# Side-chain swaps in a minibinder for a bacterial acetyltransferase

The surface this binder covers on its target, a bacterial acetyltransferase, is mostly loops, bordered by strand and helix, and mixes aromatic, aliphatic and charged side chains.

Target sequence: MQKQLYVLKNLFRVMTERLRSHYFSIQGVRMSSKCLVGKGVKIERPWNVKLGRRCILQPLVWLNICDDSGRLGIGEYTFIGRMTAIEVVKSVNIGKNCLISPGVYITDHNHSTGTGEPIFRQPCKSAPVEIGDDVWIGANSVILPGVTIGNGAVVAAGAVVNKDVPSLAIVGGVPASIIRYRK

Starting binder, 71 residues: SLEEDGVDPKEVKELMEFLKKNMPERYEKMKETMEIMKELDDPPGYKTLIDMLKVIKEVYEADKKEKEKEQ

Structure prediction before any mutation:
Amino acid sequence: MQKQLYVLKNLFRVMTERLRSHYFSIQGVRMSSKCLVGKGVKIERPWNVKLGRRCILQPLVWLNICDDSGRLGIGEYTFIGRMTAIEVVKSVNIGKNCLISPGVYITDHNHSTGTGEPIFRQPCKSAPVEIGDDVWIGANSVILPGVTIGNGAVVAAGAVVNKDVPSLAIVGGVPASIIRYRK
Amino acid sequence: SLEEDGVDPKEVKELMEFLKKNMPERYEKMKETMEIMKELDDPPGYKTLIDMLKVIKEVYEADKKEKEKEQ
Repeated sequence: MQKQLYVLKNLFRVMTERLRSHYFSIQGVRMSSKCLVGKGVKIERPWNVKLGRRCILQPLVWLNICDDSGRLGIGEYTFIGRMTAIEVVKSVNIGKNCLISPGVYITDHNHSTGTGEPIFRQPCKSAPVEIGDDVWIGANSVILPGVTIGNGAVVAAGAVVNKDVPSLAIVGGVPASIIRYRK
Repeated sequence: SLEEDGVDPKEVKELMEFLKKNMPERYEKMKETMEIMKELDDPPGYKTLIDMLKVIKEVYEADKKEKEKEQ
């Protein structure tokens, strides 16, 4: 009895997540087959978002394309954890087979903080974010504008990444620095 | 401890055995990732990884069951 109820609950959840992915596809997301979209996911300007096959967007993920020219691409088999936010003015690309943990913040823009004008009146500066294949980004990390994260890299939980991360590097801290390389 | 952080060691073992059997390439990468998490002493990151693996397993099982019905 309990095992059967557990299985039925999981099948129902997967069904609803499949239906939700169809809903976003109708809104314009360029979505390949068998994507799953969790409850409460928000996608702004969905026609500027591309998802590879079997991507999983967990509940409360926010894909915020902030400008008409912004583009977000997520490769196949990539998992985006609960409550992660990706904000795009220019471009953010995430490769295939990535594990993006819950609560991650990825942005390709910041407001300028120069002197002479209030911050809210200053233009946003943008620089593309490129995340390679087979990357793992730990919970509550921040990926800042202009960062390239190489294939197979690992970002430890809570890191603030403000510089490029070489392929296979393990980084951590605030600001993030290289701890070691994968073998 | 992992149990105090809401991580059940028996469940972790079951998930890793599932990966080894059904997704051997992912298993090897995950085994390495778990060693990295131990090295970093990151209990919240480890719990998050386990929760992500549960979702991956559930999706795999749902897809397998759908494929069996098509036969």

All structures and outcomes here are computational predictions, not experimental measurements. Each trial alters the binder and is compared with the working design, the best one so far.

## Trial 1

Q: What does V55->L do in binder helix 3?

A: The modelled interface is essentially unchanged, and the start remains the working design. Leucine is slightly larger, but neither version can be placed reliably on the target, so there are no contacts to compare.

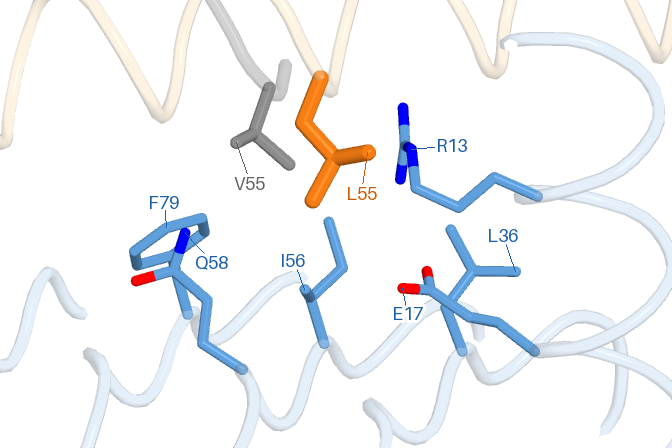
V55->L near target L36, Q58 and F79, with the old side chain gray, the new one orange and target residues blue. Dashes in these pictures mark polar contacts in a single prediction; the text follows the consensus of the predictions, so the two can differ.

## Trial 2

Q: What follows from D5->F in a binder loop?

A: A predicted gain, and F5 joins the working design. An aromatic ring replaces an acid but makes no consistent contact with the target, so contacts do not explain the result.

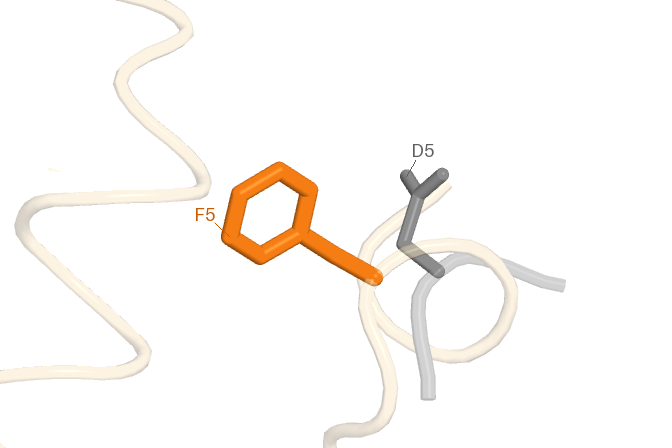
D5->F, with no target residue close enough to draw.

## Trial 3

Q: How do T33->I and M37->L fare together in helix 2?

A: The modelled interface improves greatly, and both are kept. Both positions lie against target W136 before and after, while binder I36 now reaches target V154 and binder M52 reaches W136. Losing a hydroxyl and trading flexible methionine for leucine plausibly suits the broad tryptophan ring, though neither swap can be credited alone.

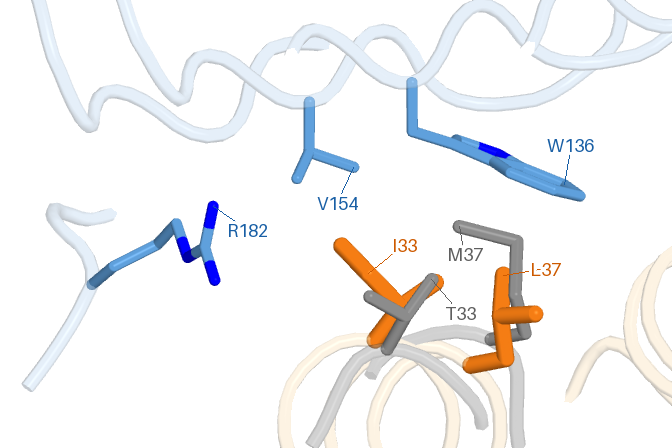
T33->I and M37->L with target W136, V154 and R182.

## Trial 4

Q: What happens with K29->M in helix 2?

A: The calculation disfavors it, so K29 stays. Methionine still touches target D134 but cannot form lysine's salt bridge, a likely cost. Elsewhere, binder R26 gains a hydrogen bond to the target Y77 backbone and binder E32 settles against target R182, while binder E39 and L40 lose packing with target R180 and I170, respectively.

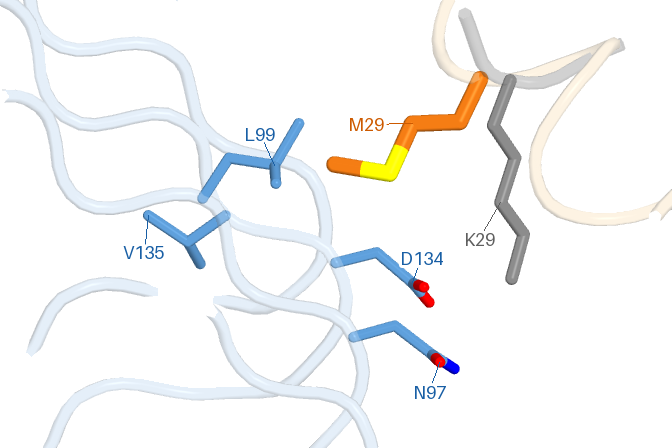
K29->M with target N97, L99 and D134.

## Trial 5

Q: What is the effect of D42->M in a binder loop?

A: A large predicted loss, and the swap is dropped. Aspartate only grazes target A157, whereas methionine rests on A156 and A157. Binder L40 shifts from target I170 to I179 and binder V55 meets target Q58, but binder I36 and E39 lose packing with target V154 and R180. The new contacts seem to come at the price of displacing helix 2.

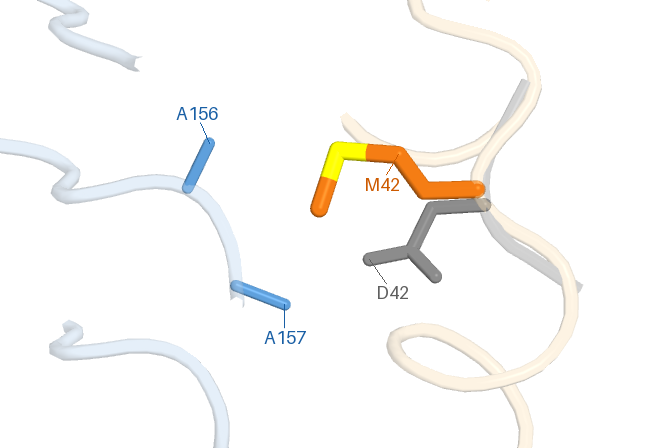
D42->M with target A156 and A157.

## Trial 6

Q: What does I56->M do in helix 3?

A: The calculation rates it about level, and I56 stays. Both side chains lie against target F79, suggesting that this ring accepts either nonpolar shape.

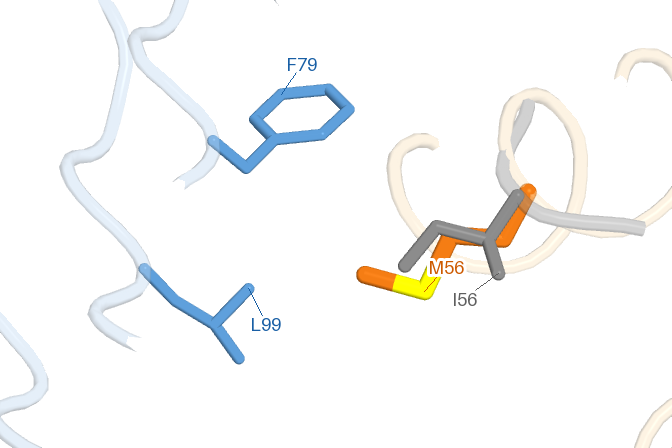
I56->M with target F79 and L99.

## Trial 7

Q: How does E32->L fare in helix 2?

A: This variant is expected to be a weaker binder and is set aside. Glutamate forms a salt bridge with target R182, which leucine only brushes. The missing negative charge probably accounts for the loss.

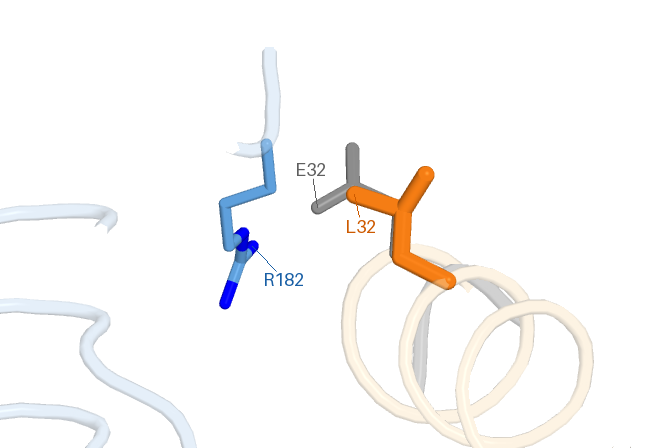
E32->L with target R182.

## Trial 8

Q: What follows from pairing E32->R with E39->G in helix 2?

A: The modelled interface deteriorates sharply, and neither is kept. The salt bridges to target R182 and R180 give way to glancing contacts, although binder L40 picks up target I179. Arginine puts like charges together, and glycine removes a side chain and tends to loosen helices; either could contribute.

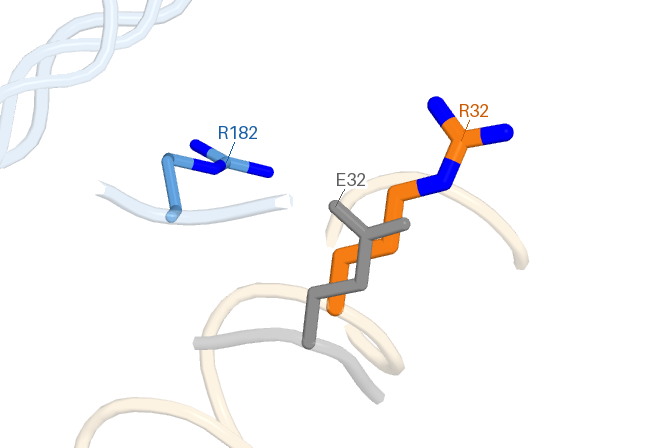
E32->R with target R182.

## Trial 9

Q: What happens with I33->K in helix 2 plus I56->S in helix 3?

A: The pair is strongly disfavored by the calculation and is discarded. The isoleucines lie against target W136 and F79, respectively; after the swaps, the binder has no dependable placement. Charged or polar groups probably cover these rings poorly, but the two effects cannot be separated.

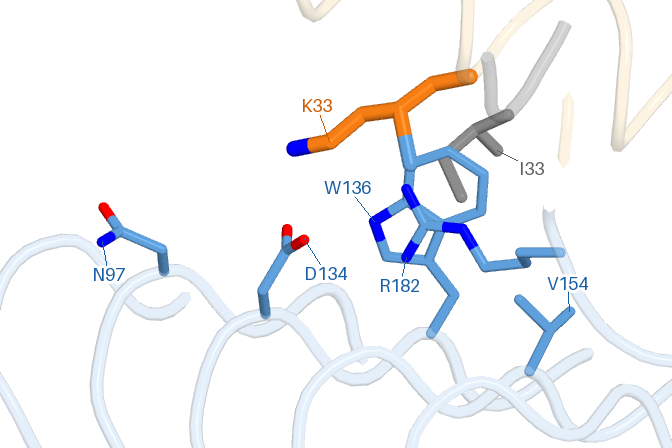
I33->K with target D134, W136 and V154.

## Trial 10

Q: What is the effect of T48->D in helix 3?

A: The design is expected to be a stronger binder, and D48 is carried forward. Threonine and aspartate both sit against target P102, so the contacts offer no clear reason.

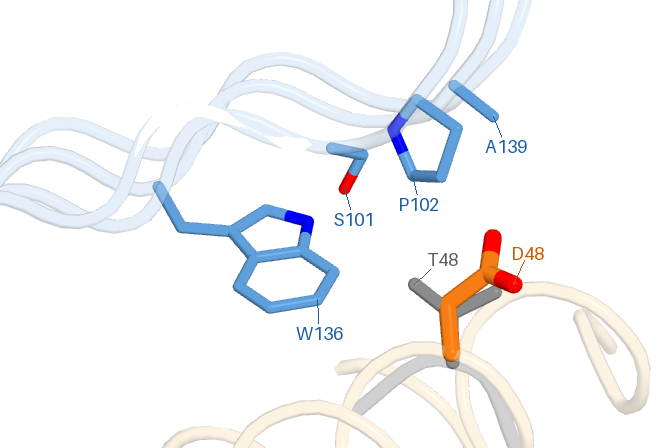
T48->D with target S101, P102 and W136.

## Trial 11

Q: What does L49->I do in helix 3?

A: It brings a large predicted loss, so L49 remains. Both isomers touch target W136, but with isoleucine, binder M52 loses its contact with that ring. Branching closer to the backbone may disturb how these neighbors fit together.

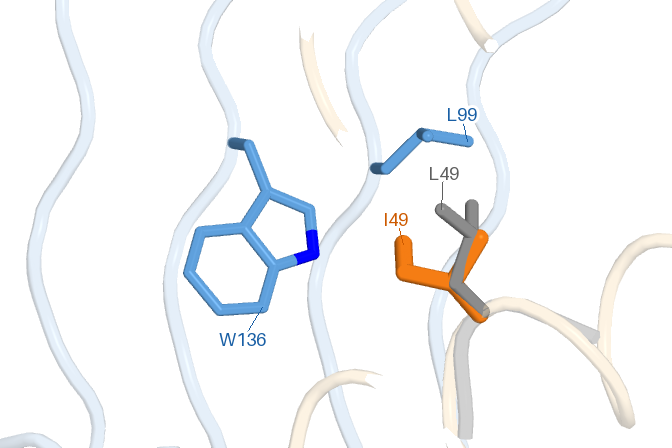
L49->I with target L99 and W136.

## Trial 12

Q: How do F5->Y in the loop and I33->V in helix 2 fare together?

A: The modelled interface deteriorates, and both are dropped. Neither ring at position 5 touches the target consistently, and valine still meets target W136, as isoleucine does. The smaller side chain may cover it less well, but tyrosine's added hydroxyl could also matter.

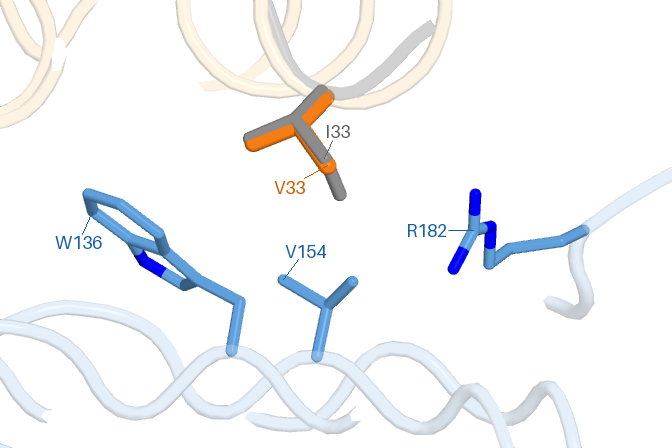
I33->V with target W136, V154 and R182.

## Trial 13

Q: What follows from E39->K in helix 2?

A: The variant is expected to be a much weaker binder, so E39 stays. Lysine still lies along target R180, but the salt bridge is gone. With that contact preserved, charge reversal is the likely cause.

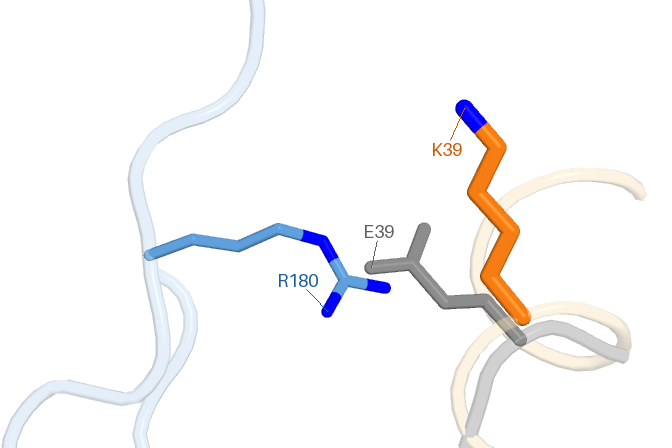
E39->K with target R180.

## Trial 14

Q: What happens with L37->V in helix 2?

A: A predicted loss, leaving L37 in place. Valine still touches target W136, and binder R26 gains a hydrogen bond to the target Y77 backbone, but binder M52 comes away from W136. The shorter side chain may support the cluster around this ring less well.

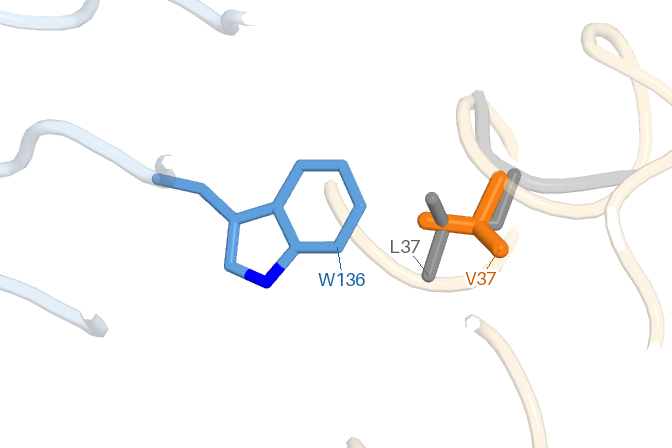
L37->V with target W136.

## Trial 15

Q: What is the effect of L37->F in helix 2 plus M52->S in helix 3?

A: The calculation strongly disfavors the pair, and neither is adopted. L37 touches target W136, and M52 spans target F79, L99, S101 and W136; with the swaps, the binder's position becomes uncertain. Phenylalanine may crowd the site, serine may leave a gap, or both.

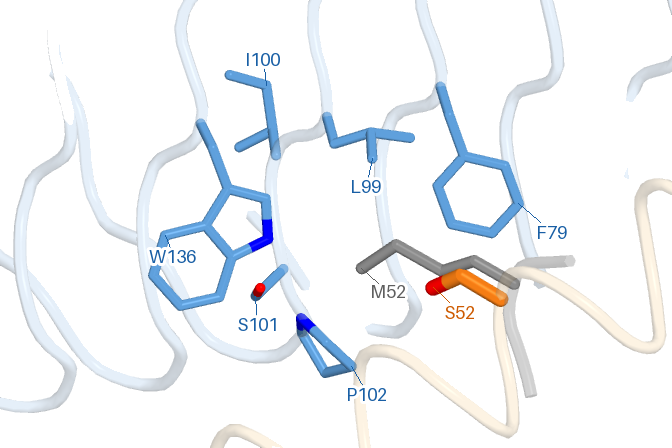
M52->S with target F79, L99, S101 and W136.

## What this target wants from a binder

The best design comes from trial 10 and carries D5->F, T33->I, M37->L and T48->D. It is predicted to bind far better than the start, with a confidently modelled interface.

Final binder: SLEEFGVDPKEVKELMEFLKKNMPERYEKMKEIMEILKELDDPPGYKDLIDMLKVIKEVYEADKKEKEKEQ

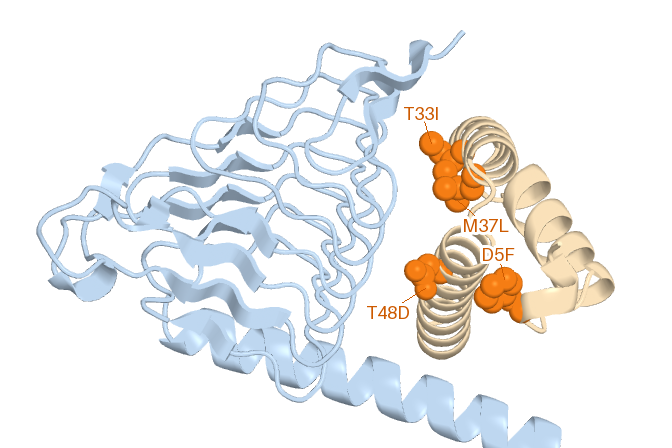
The final complex, with the target pale blue, the binder pale orange and side chains that differ from the start as orange spheres.

The predictions favor a close-fitting nonpolar core: binder I33, L37, L49 and M52 around target W136, with isoleucine or methionine at binder 56 against target F79. Binder I36 and L40 extend this patch over target I170. F5 and D48 are also favored, for unclear reasons.

Around the core, the calculation prefers complementary charges: binder K29 for target D134, E32 for target R182 and E39 for target R180. In the model, binder E58, D63 and E66 also pair with target arginines, though no trial tests them.

The predictions argue against neutralizing or reversing the tested salt bridges, placing methionine at binder 42, or using valine at 37 or isoleucine at 49. Paired swaps that put lysine or serine into the core also fare badly. Being hydrophobic appears insufficient there: the side chain's shape has to fit as well.